The target is a secretion system C-terminal sorting domain-containing protein from Paracoccaceae.

Target sequence: MSTVVSGVAFAGSDDTQITLESYDGTLFLVGQLDDVKNGFYLIDVEGLGVLTVDTTKVICNGSACPSSS

Starting antibody Fv, with each chain numbered sequentially: VH: QVQLQESGPGLVAPSQSLSITCTVSGFSLTDALMNWVRQPPGKGLEWLGMILDDRATQYNSALKSRLSISKDNSKSQVFLKMNSLHTDDTARYYCARIDSTYFQYWGQGTTLTVSS VL: DIVLTQSPASLSASVGETVTITCRASGNIGSSVAWYQQKQGKSPQLLVYSASNLADGVPSRFSGSGSGTQYSLKINSLQPEDFGSYYCQHDFYTPYTFGGGTKLEIK

Structure prediction before any mutation:
Amino acid sequence: MSTVVSGVAFAGSDDTQITLESYDGTLFLVGQLDDVKNGFYLIDVEGLGVLTVDTTKVICNGSACPSSS
Amino acid sequence: QVQLQESGPGLVAPSQSLSITCTVSGFSLTDALMNWVRQPPGKGLEWLGMILDDRATQYNSALKSRLSISKDNSKSQVFLKMNSLHTDDTARYYCARIDSTYFQYWGQGTTLTVSS
Amino acid sequence: DIVLTQSPASLSASVGETVTITCRASGNIGSSVAWYQQKQGKSPQLLVYSASNLADGVPSRFSGSGSGTQYSLKINSLQPEDFGSYYCQHDFYTPYTFGGGTKLEIK
Repeated sequence: MSTVVSGVAFAGSDDTQITLESYDGTLFLVGQLDDVKNGFYLIDVEGLGVLTVDTTKVICNGSACPSSS
Repeated sequence: QVQLQESGPGLVAPSQSLSITCTVSGFSLTDALMNWVRQPPGKGLEWLGMILDDRATQYNSALKSRLSISKDNSKSQVFLKMNSLHTDDTARYYCARIDSTYFQYWGQGTTLTVSS
Repeated sequence: DIVLTQSPASLSASVGETVTITCRASGNIGSSVAWYQQKQGKSPQLLVYSASNLADGVPSRFSGSGSGTQYSLKINSLQPEDFGSYYCQHDFYTPYTFGGGTKLEIK
């Protein structure tokens, strides 16, 4: 059974685009990384706006992803 | 020590607007994910929306046409506005720091009654 | 929006019993589930985050489990202070939503 995250996000620039994947591999979000703040990714997903995602619950993929500290 | 305190009008007539203020202390609003949640009498919790900053707001999709959340970091205040009130909007309104982490703080809530 | 369905809506149990409350999500929420306790007239308090992690200060008789769309809160050796309402919540991304609640009454 596959689960697909509904992501309509396409940034005008790929240099800030990331993919956030849940650790159980069942969900991901594609969007433009807006900020990383107090343990949250702020990801701008087209059609949904800026969403907040706990950094401890996802794997971040893309060149804009911060290193884990 | 962390404190959140809601203040609002108590009683409002239908079709008017609600404005509730949450005053916080013990942490910086700048970095906090702040939420509004309401609970009608005898019923469950309903998430209304959140703000992290002015570019990071999200609202309950069923209510978003009537809701506005903002904050003033320098005053340590978060604001909830709701337009076009109905009697069904009668509830206790909470502000809360609700993260997907273990840091959770809730105010005591303020009761809004919408009645002619 | 993700809909969370809690069962049972109400539950009666005796001190010392073990109870389980379930929360079913309308779609996968990546184990991003929190559980709250609310005593009558009080604000909700966090019990469990990320499906299975106990919040600070929560007694070890509480435990959370689950994955995918099915999650549970278990209370072992029920105490008089556990009477109240319990809510699940998903928080992977906004909008966050709460389950309908379970009212736990002590016999």

All structures and binding outcomes here are computed predictions, and none has been measured in the lab.

The first candidate combines heavy-chain L52I with light-chain G30D and Y93L, and it scores below the starting sequence. Originally, Y93 in CDR-L3 rests against the target's L29 and L51, while L52 in CDR-H2 and G30 in CDR-L1 only graze the target. The new complex cannot be modelled reliably, so there are no contacts to compare and no way to single out one substitution. The start remains the parent sequence.

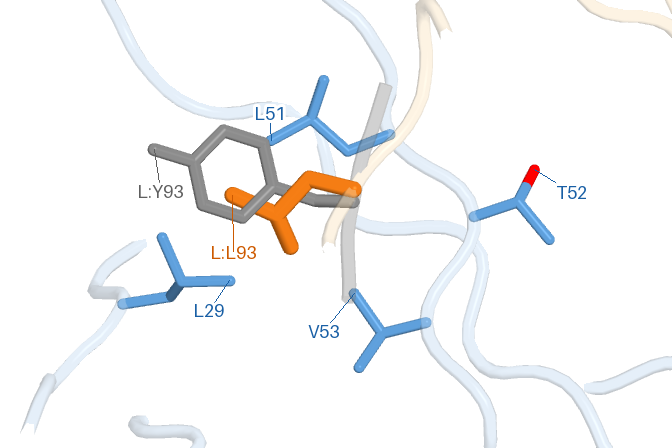
Light-chain Y93L near target L29, L51, T52 and V53, with the old side chain in gray, the new one in orange and target residues in blue. The close-ups each come from a single predicted structure, whose polar contacts are dashed; the description keeps to bonds found in a majority of the models.

Heavy-chain L33V and Q58V, together with light-chain S32E, are predicted to be advantageous. V33 in CDR-H1 keeps the leucine's contact with target F40, and V58 in CDR-H2 makes only slight contact, as the glutamine did. In CDR-L1, S32 already lay against target K57, and the negatively charged glutamate adds a salt bridge to it. Nearby contacts shift too: heavy-chain M50 reaches target F40, L52 engages target N38 and T52, and R55 loses its salt bridge to target D34. The new charge pair is a plausible source of the gain, though the three changes are not separated. All three enter the parent sequence.

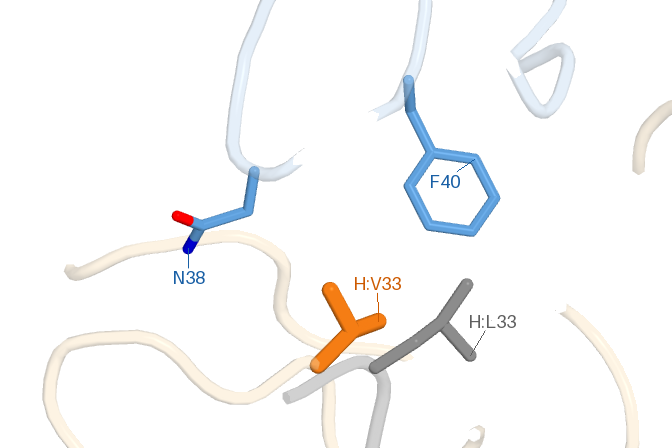
Heavy-chain L33V beside target N38 and F40, with the old binder laid onto the new pose.

Heavy-chain T30Q, in CDR-H1, is predicted to be tolerated. The threonine only brushes target N38, whereas the glutamine forms a hydrogen bond to it involving the backbone. That extra bond brings no clear benefit, and the parent sequence keeps T30.

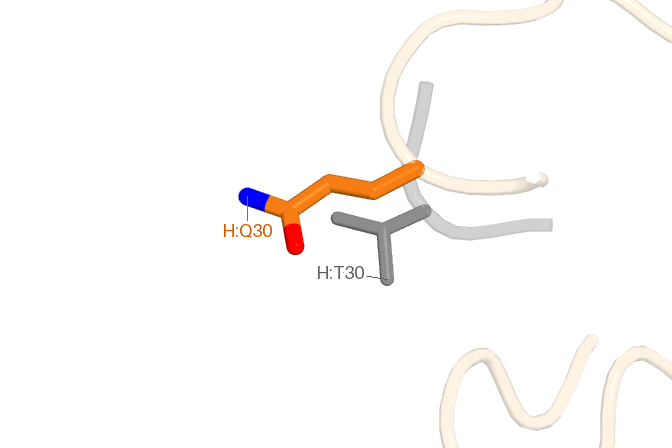
Heavy-chain T30Q, with no target residue close enough to be drawn.

With light-chain N28L, the next candidate is a better predicted binder. The asparagine in CDR-L1 hydrogen bonds to target T26, including its backbone. Leucine gives up those bonds and sits only loosely beside target T26 and L27, so the contacts do not explain the improvement. Exposed hydrogen bonds compete with water and may simply be worth little here. L28 is carried forward.

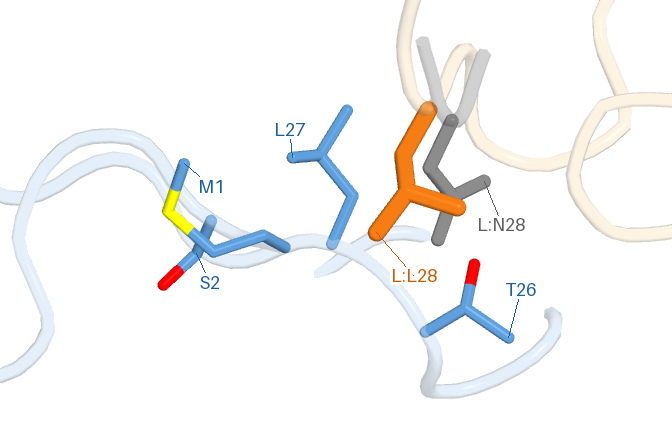
Light-chain N28L with target M1, S2, T26 and L27.

Light-chain Y93F is predicted to be harmless, with no real gain either. Phenylalanine lies against target L51 just as tyrosine does, and the neighbouring light-chain F92 picks up a contact with target K57. The ring appears able to do this job without its hydroxyl group. The parent sequence stays as it is.

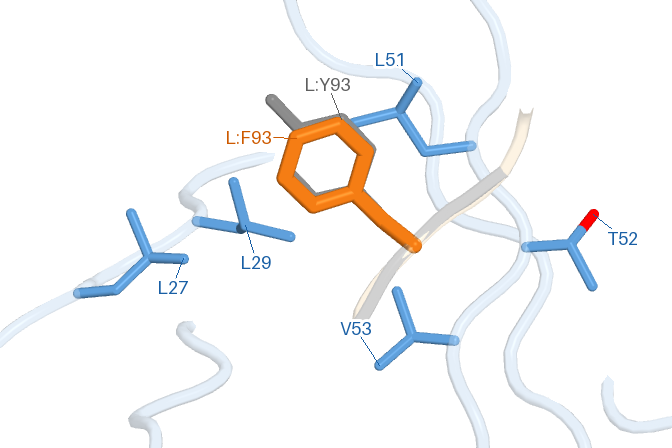
Light-chain Y93F among target L27, L29, L51, T52 and V53.

A candidate carrying heavy-chain A32L and light-chain G30R and S31G is predicted to be severely damaging. In the parent sequence, A32 in CDR-H1 is at the fringe of target N38, G30 lies close to target S22, D24, T26 and L27, and S31 hydrogen bonds to target D24. No trustworthy arrangement emerges for the altered complex. A bulky arginine may not fit where glycine was, but the other two changes could also contribute, and none is kept.

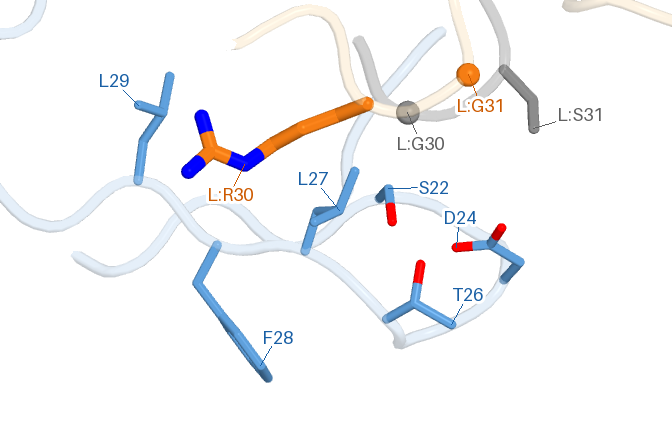
Light-chain G30R and S31G near target S22, D24, T26, L27, F28 and L29.

Light-chain G30A, S31G and Y93F together score level with the parent sequence. Alanine's methyl group meets target L27, G31 loses the serine's hydrogen bonds to target D24, and F93 slips away from target L51. Light-chain L28 also settles against target L27. In this setting the S31 bonds are dispensable, which suggests that S31G alone does not account for the previous result. These substitutions are not carried forward.

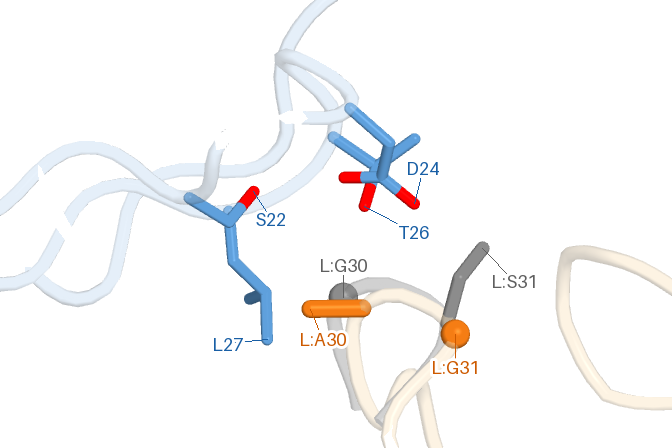
Light-chain G30A and S31G beside target S22, D24, T26 and L27.

Combining light-chain L28S, S31R and Y93R gives a far poorer predicted binder. The candidate replaces a leucine near target L27, the serine bonded to target D24 and the aromatic ring against target L51, and its binding mode is too uncertain to interpret. Two added positive charges may suit a surface with exposed leucines and K57 badly, although no substitution is isolated. The parent sequence is retained.

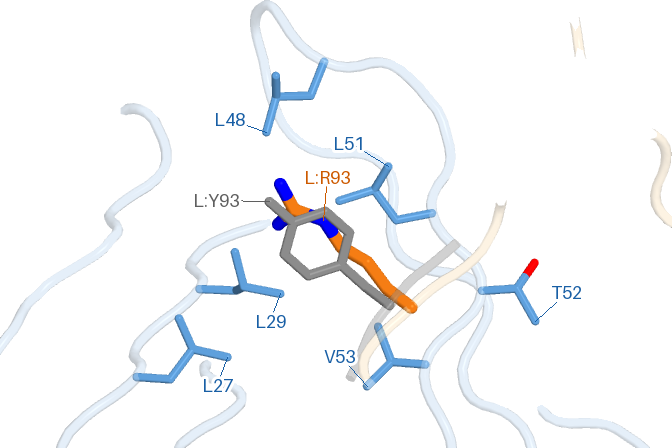
Light-chain Y93R with target L27, L29, L48, L51, T52 and V53.

On its own, light-chain E32K scores far below the parent sequence. Both side chains lie against target K57, but the substitution puts a positive charge next to that lysine in place of a negative one. Light-chain S31 also loses some contact with target D24. Repulsion is the likely explanation, and it supports the idea that S32E helped earlier. E32 stays.

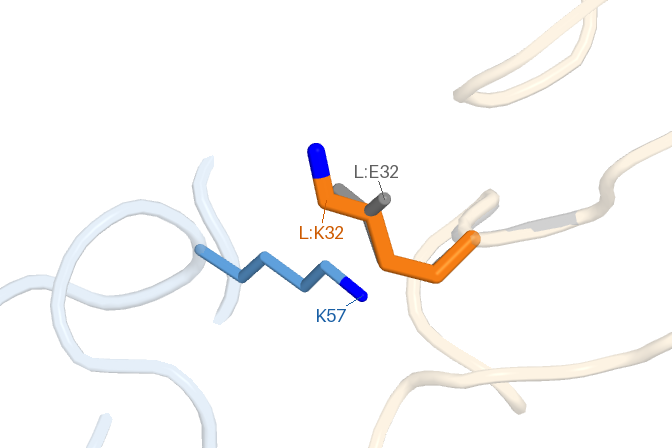
Light-chain E32K next to target K57.

Light-chain G30A, now alone, is predicted to be tolerated. Where glycine makes only glancing contacts, alanine touches target L27, and light-chain L28 does so too. Meanwhile, light-chain S31 loosens against target D24, and F92 trades target L29 for K57. There seems to be room for a methyl group, but with no net gain the parent sequence keeps glycine.

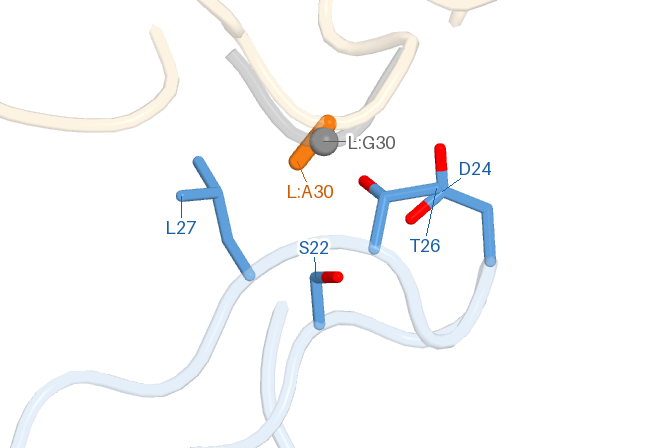
Light-chain G30A with target S22, D24, T26 and L27.

The predicted effect of heavy-chain A32I is neutral. Alanine has a marginal contact with target N38, and isoleucine has no consistent contact with the target at all. The added bulk apparently falls outside the interface, and the substitution is not adopted.

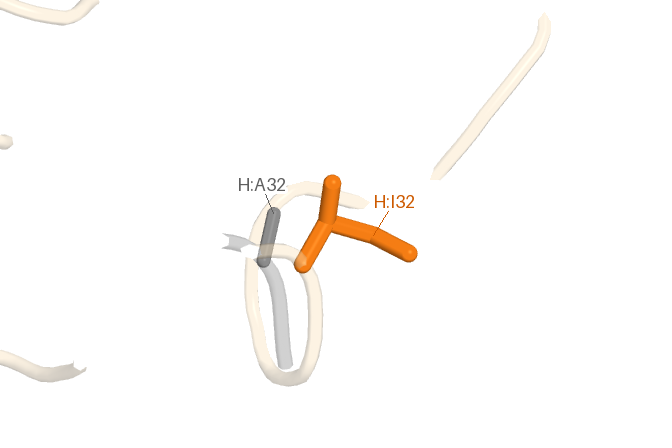
Heavy-chain A32I, with no target residue near enough to show.

Light-chain F92I, in CDR-L3, is predicted to be helpful. The phenylalanine spreads across target S22, L27, L29 and V58, while the smaller isoleucine keeps only L27. Its neighbour Y93, however, now reaches target L27 and L29, and heavy-chain M50 gains a contact with target T52. A compact, branched side chain may let the tyrosine settle more fully onto this hydrophobic patch. I92 joins the parent sequence.

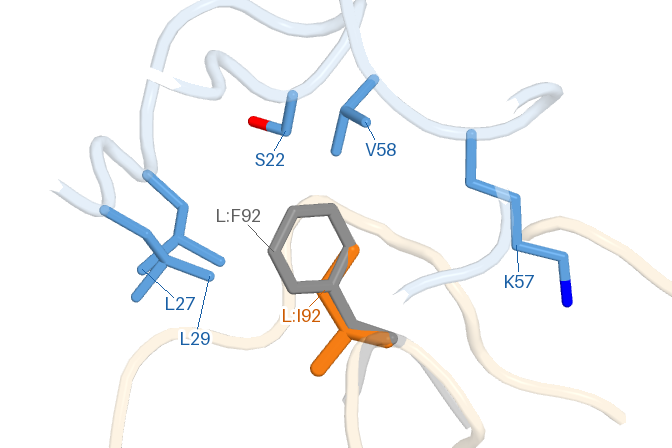
Light-chain F92I among target S22, L27, L29, K57 and V58.

Heavy-chain S100D, in CDR-H3, scores about the same as the parent sequence. Although S100 hydrogen bonded to target D54 in the starting design, it no longer makes a lasting contact, and neither does the aspartate. The new charge seems to have no partner, and serine is retained.

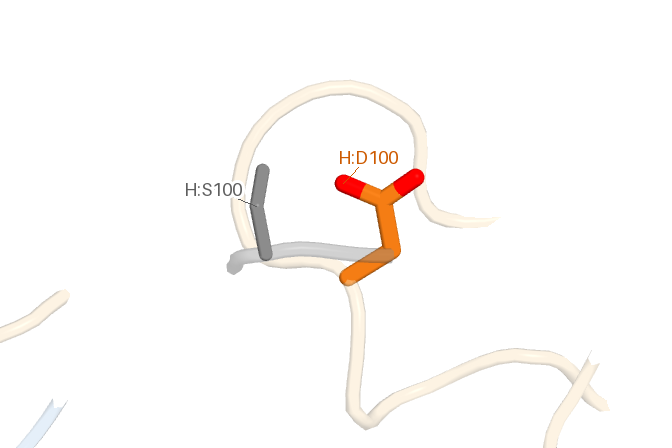
Heavy-chain S100D, with no target residue within drawing distance.

Heavy-chain V58K is predicted to be harmful. Valine only skims target T52, whereas lysine presses against it and hydrogen bonds to the backbone of target V50. At the same time, heavy-chain M50 loses its own contact with target T52. Displacing that contact, or partly burying a charge, may cost more than the new bond returns. V58 remains.

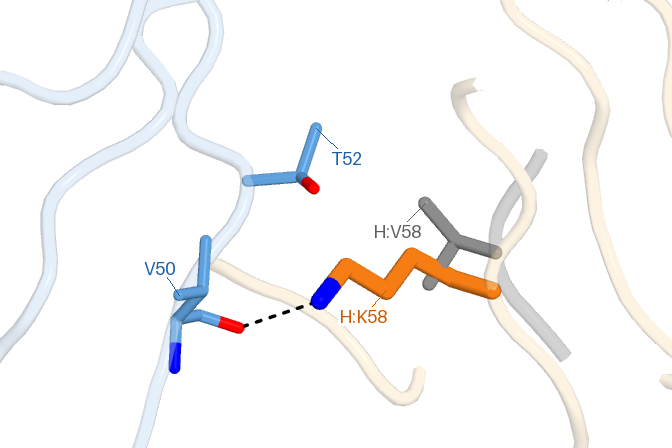
Heavy-chain V58K beside target V50 and T52.

For light-chain G30D, the prediction is a large drop in binding. Unlike glycine, aspartate pushes up against target S22 and D24. It gains a hydrogen bond to the backbone of target Y23, but its negative charge sits near that of target D24, and light-chain S31 loses its hold on that residue. Since the S31 bonds could be spared earlier, repulsion and crowding are the likelier causes. G30D may therefore also have hurt the first candidate. It is not kept.

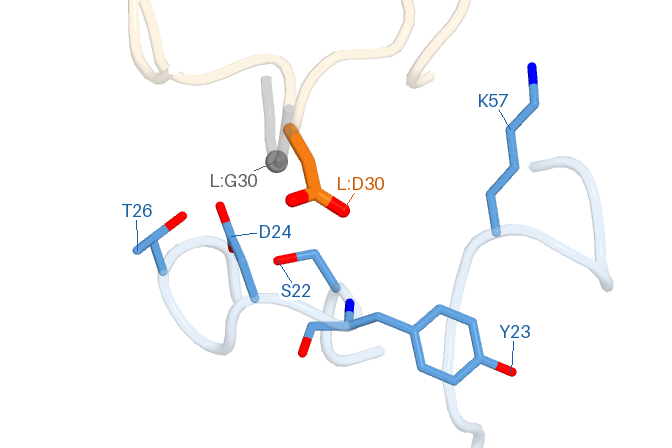
Light-chain G30D with target S22, Y23, D24, T26 and K57.

Heavy-chain A56S with light-chain L28N and G30A is predicted to be tolerated. S56 in CDR-H2 comes just within reach of target K37, where alanine had no stable contact. N28 restores the hydrogen bonds to target T26, and A30 again meets target L27. The salt bridge to target K37 passes from heavy-chain D53 to D54, while heavy-chain L52 lets go of target N38 and T52. Asparagine at position 28 carries no evident penalty in this combination, so leucine's advantage may depend on its surroundings. The parent sequence is unchanged.

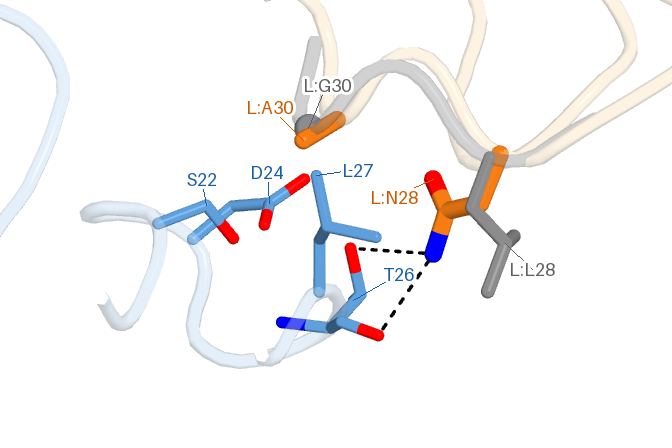
Light-chain G30A and L28N near target S22, D24, T26 and L27.

The best design overall carries heavy-chain L33V and Q58V and light-chain N28L, S32E and F92I. It is a far better predicted binder than the start, and its interface is modelled with confidence.

Final sequence: VH: QVQLQESGPGLVAPSQSLSITCTVSGFSLTDAVMNWVRQPPGKGLEWLGMILDDRATVYNSALKSRLSISKDNSKSQVFLKMNSLHTDDTARYYCARIDSTYFQYWGQGTTLTVSS VL: DIVLTQSPASLSASVGETVTITCRASGLIGSEVAWYQQKQGKSPQLLVYSASNLADGVPSRFSGSGSGTQYSLKINSLQPEDFGSYYCQHDIYTPYTFGGGTKLEIK

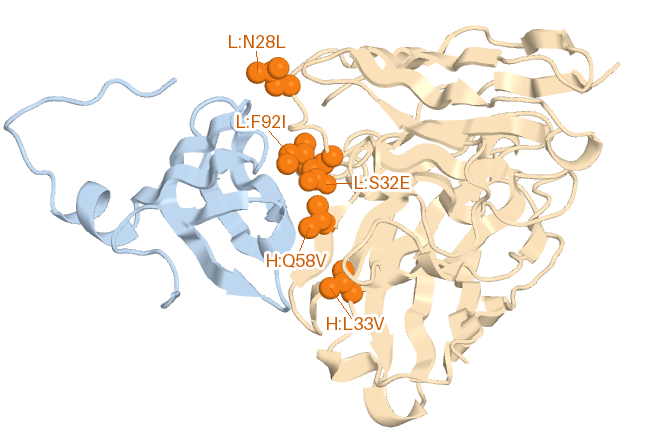
The whole final complex, with the target in pale blue, the binder in pale orange and side chains that differ from the start as orange spheres.

The predictions favor a binder that covers two hydrophobic areas of this target and pairs acids with its lysines. Target L27, L29 and L51 suit a compact hydrophobic residue at light-chain 92 next to an aromatic ring at 93. Target F40 is covered by the nonpolar heavy-chain V33, M50 and L52, and the last two also meet target T52, whose backbone hydrogen bonds with light-chain T94. Target K57 pairs with light-chain E32 and D91, and target K37 with heavy-chain D53.

Around CDR-L1, the predictions favor glycine or alanine at light-chain 30 and, less firmly, leucine at 28. Light-chain S31 hydrogen bonds to target D24 but may be replaceable, and the single changes tried at heavy-chain 30, 32 and 100 make little difference. The choices to avoid are a positive charge at light-chain 32 facing target K57, a negative charge at light-chain 30 beside target D24, and lysine at heavy-chain 58. Combinations that bring arginine into light-chain 30, 31 or 93 also fare poorly. Throughout, matching charge and fitting the available space appear to matter more to predicted binding than adding hydrogen bonds.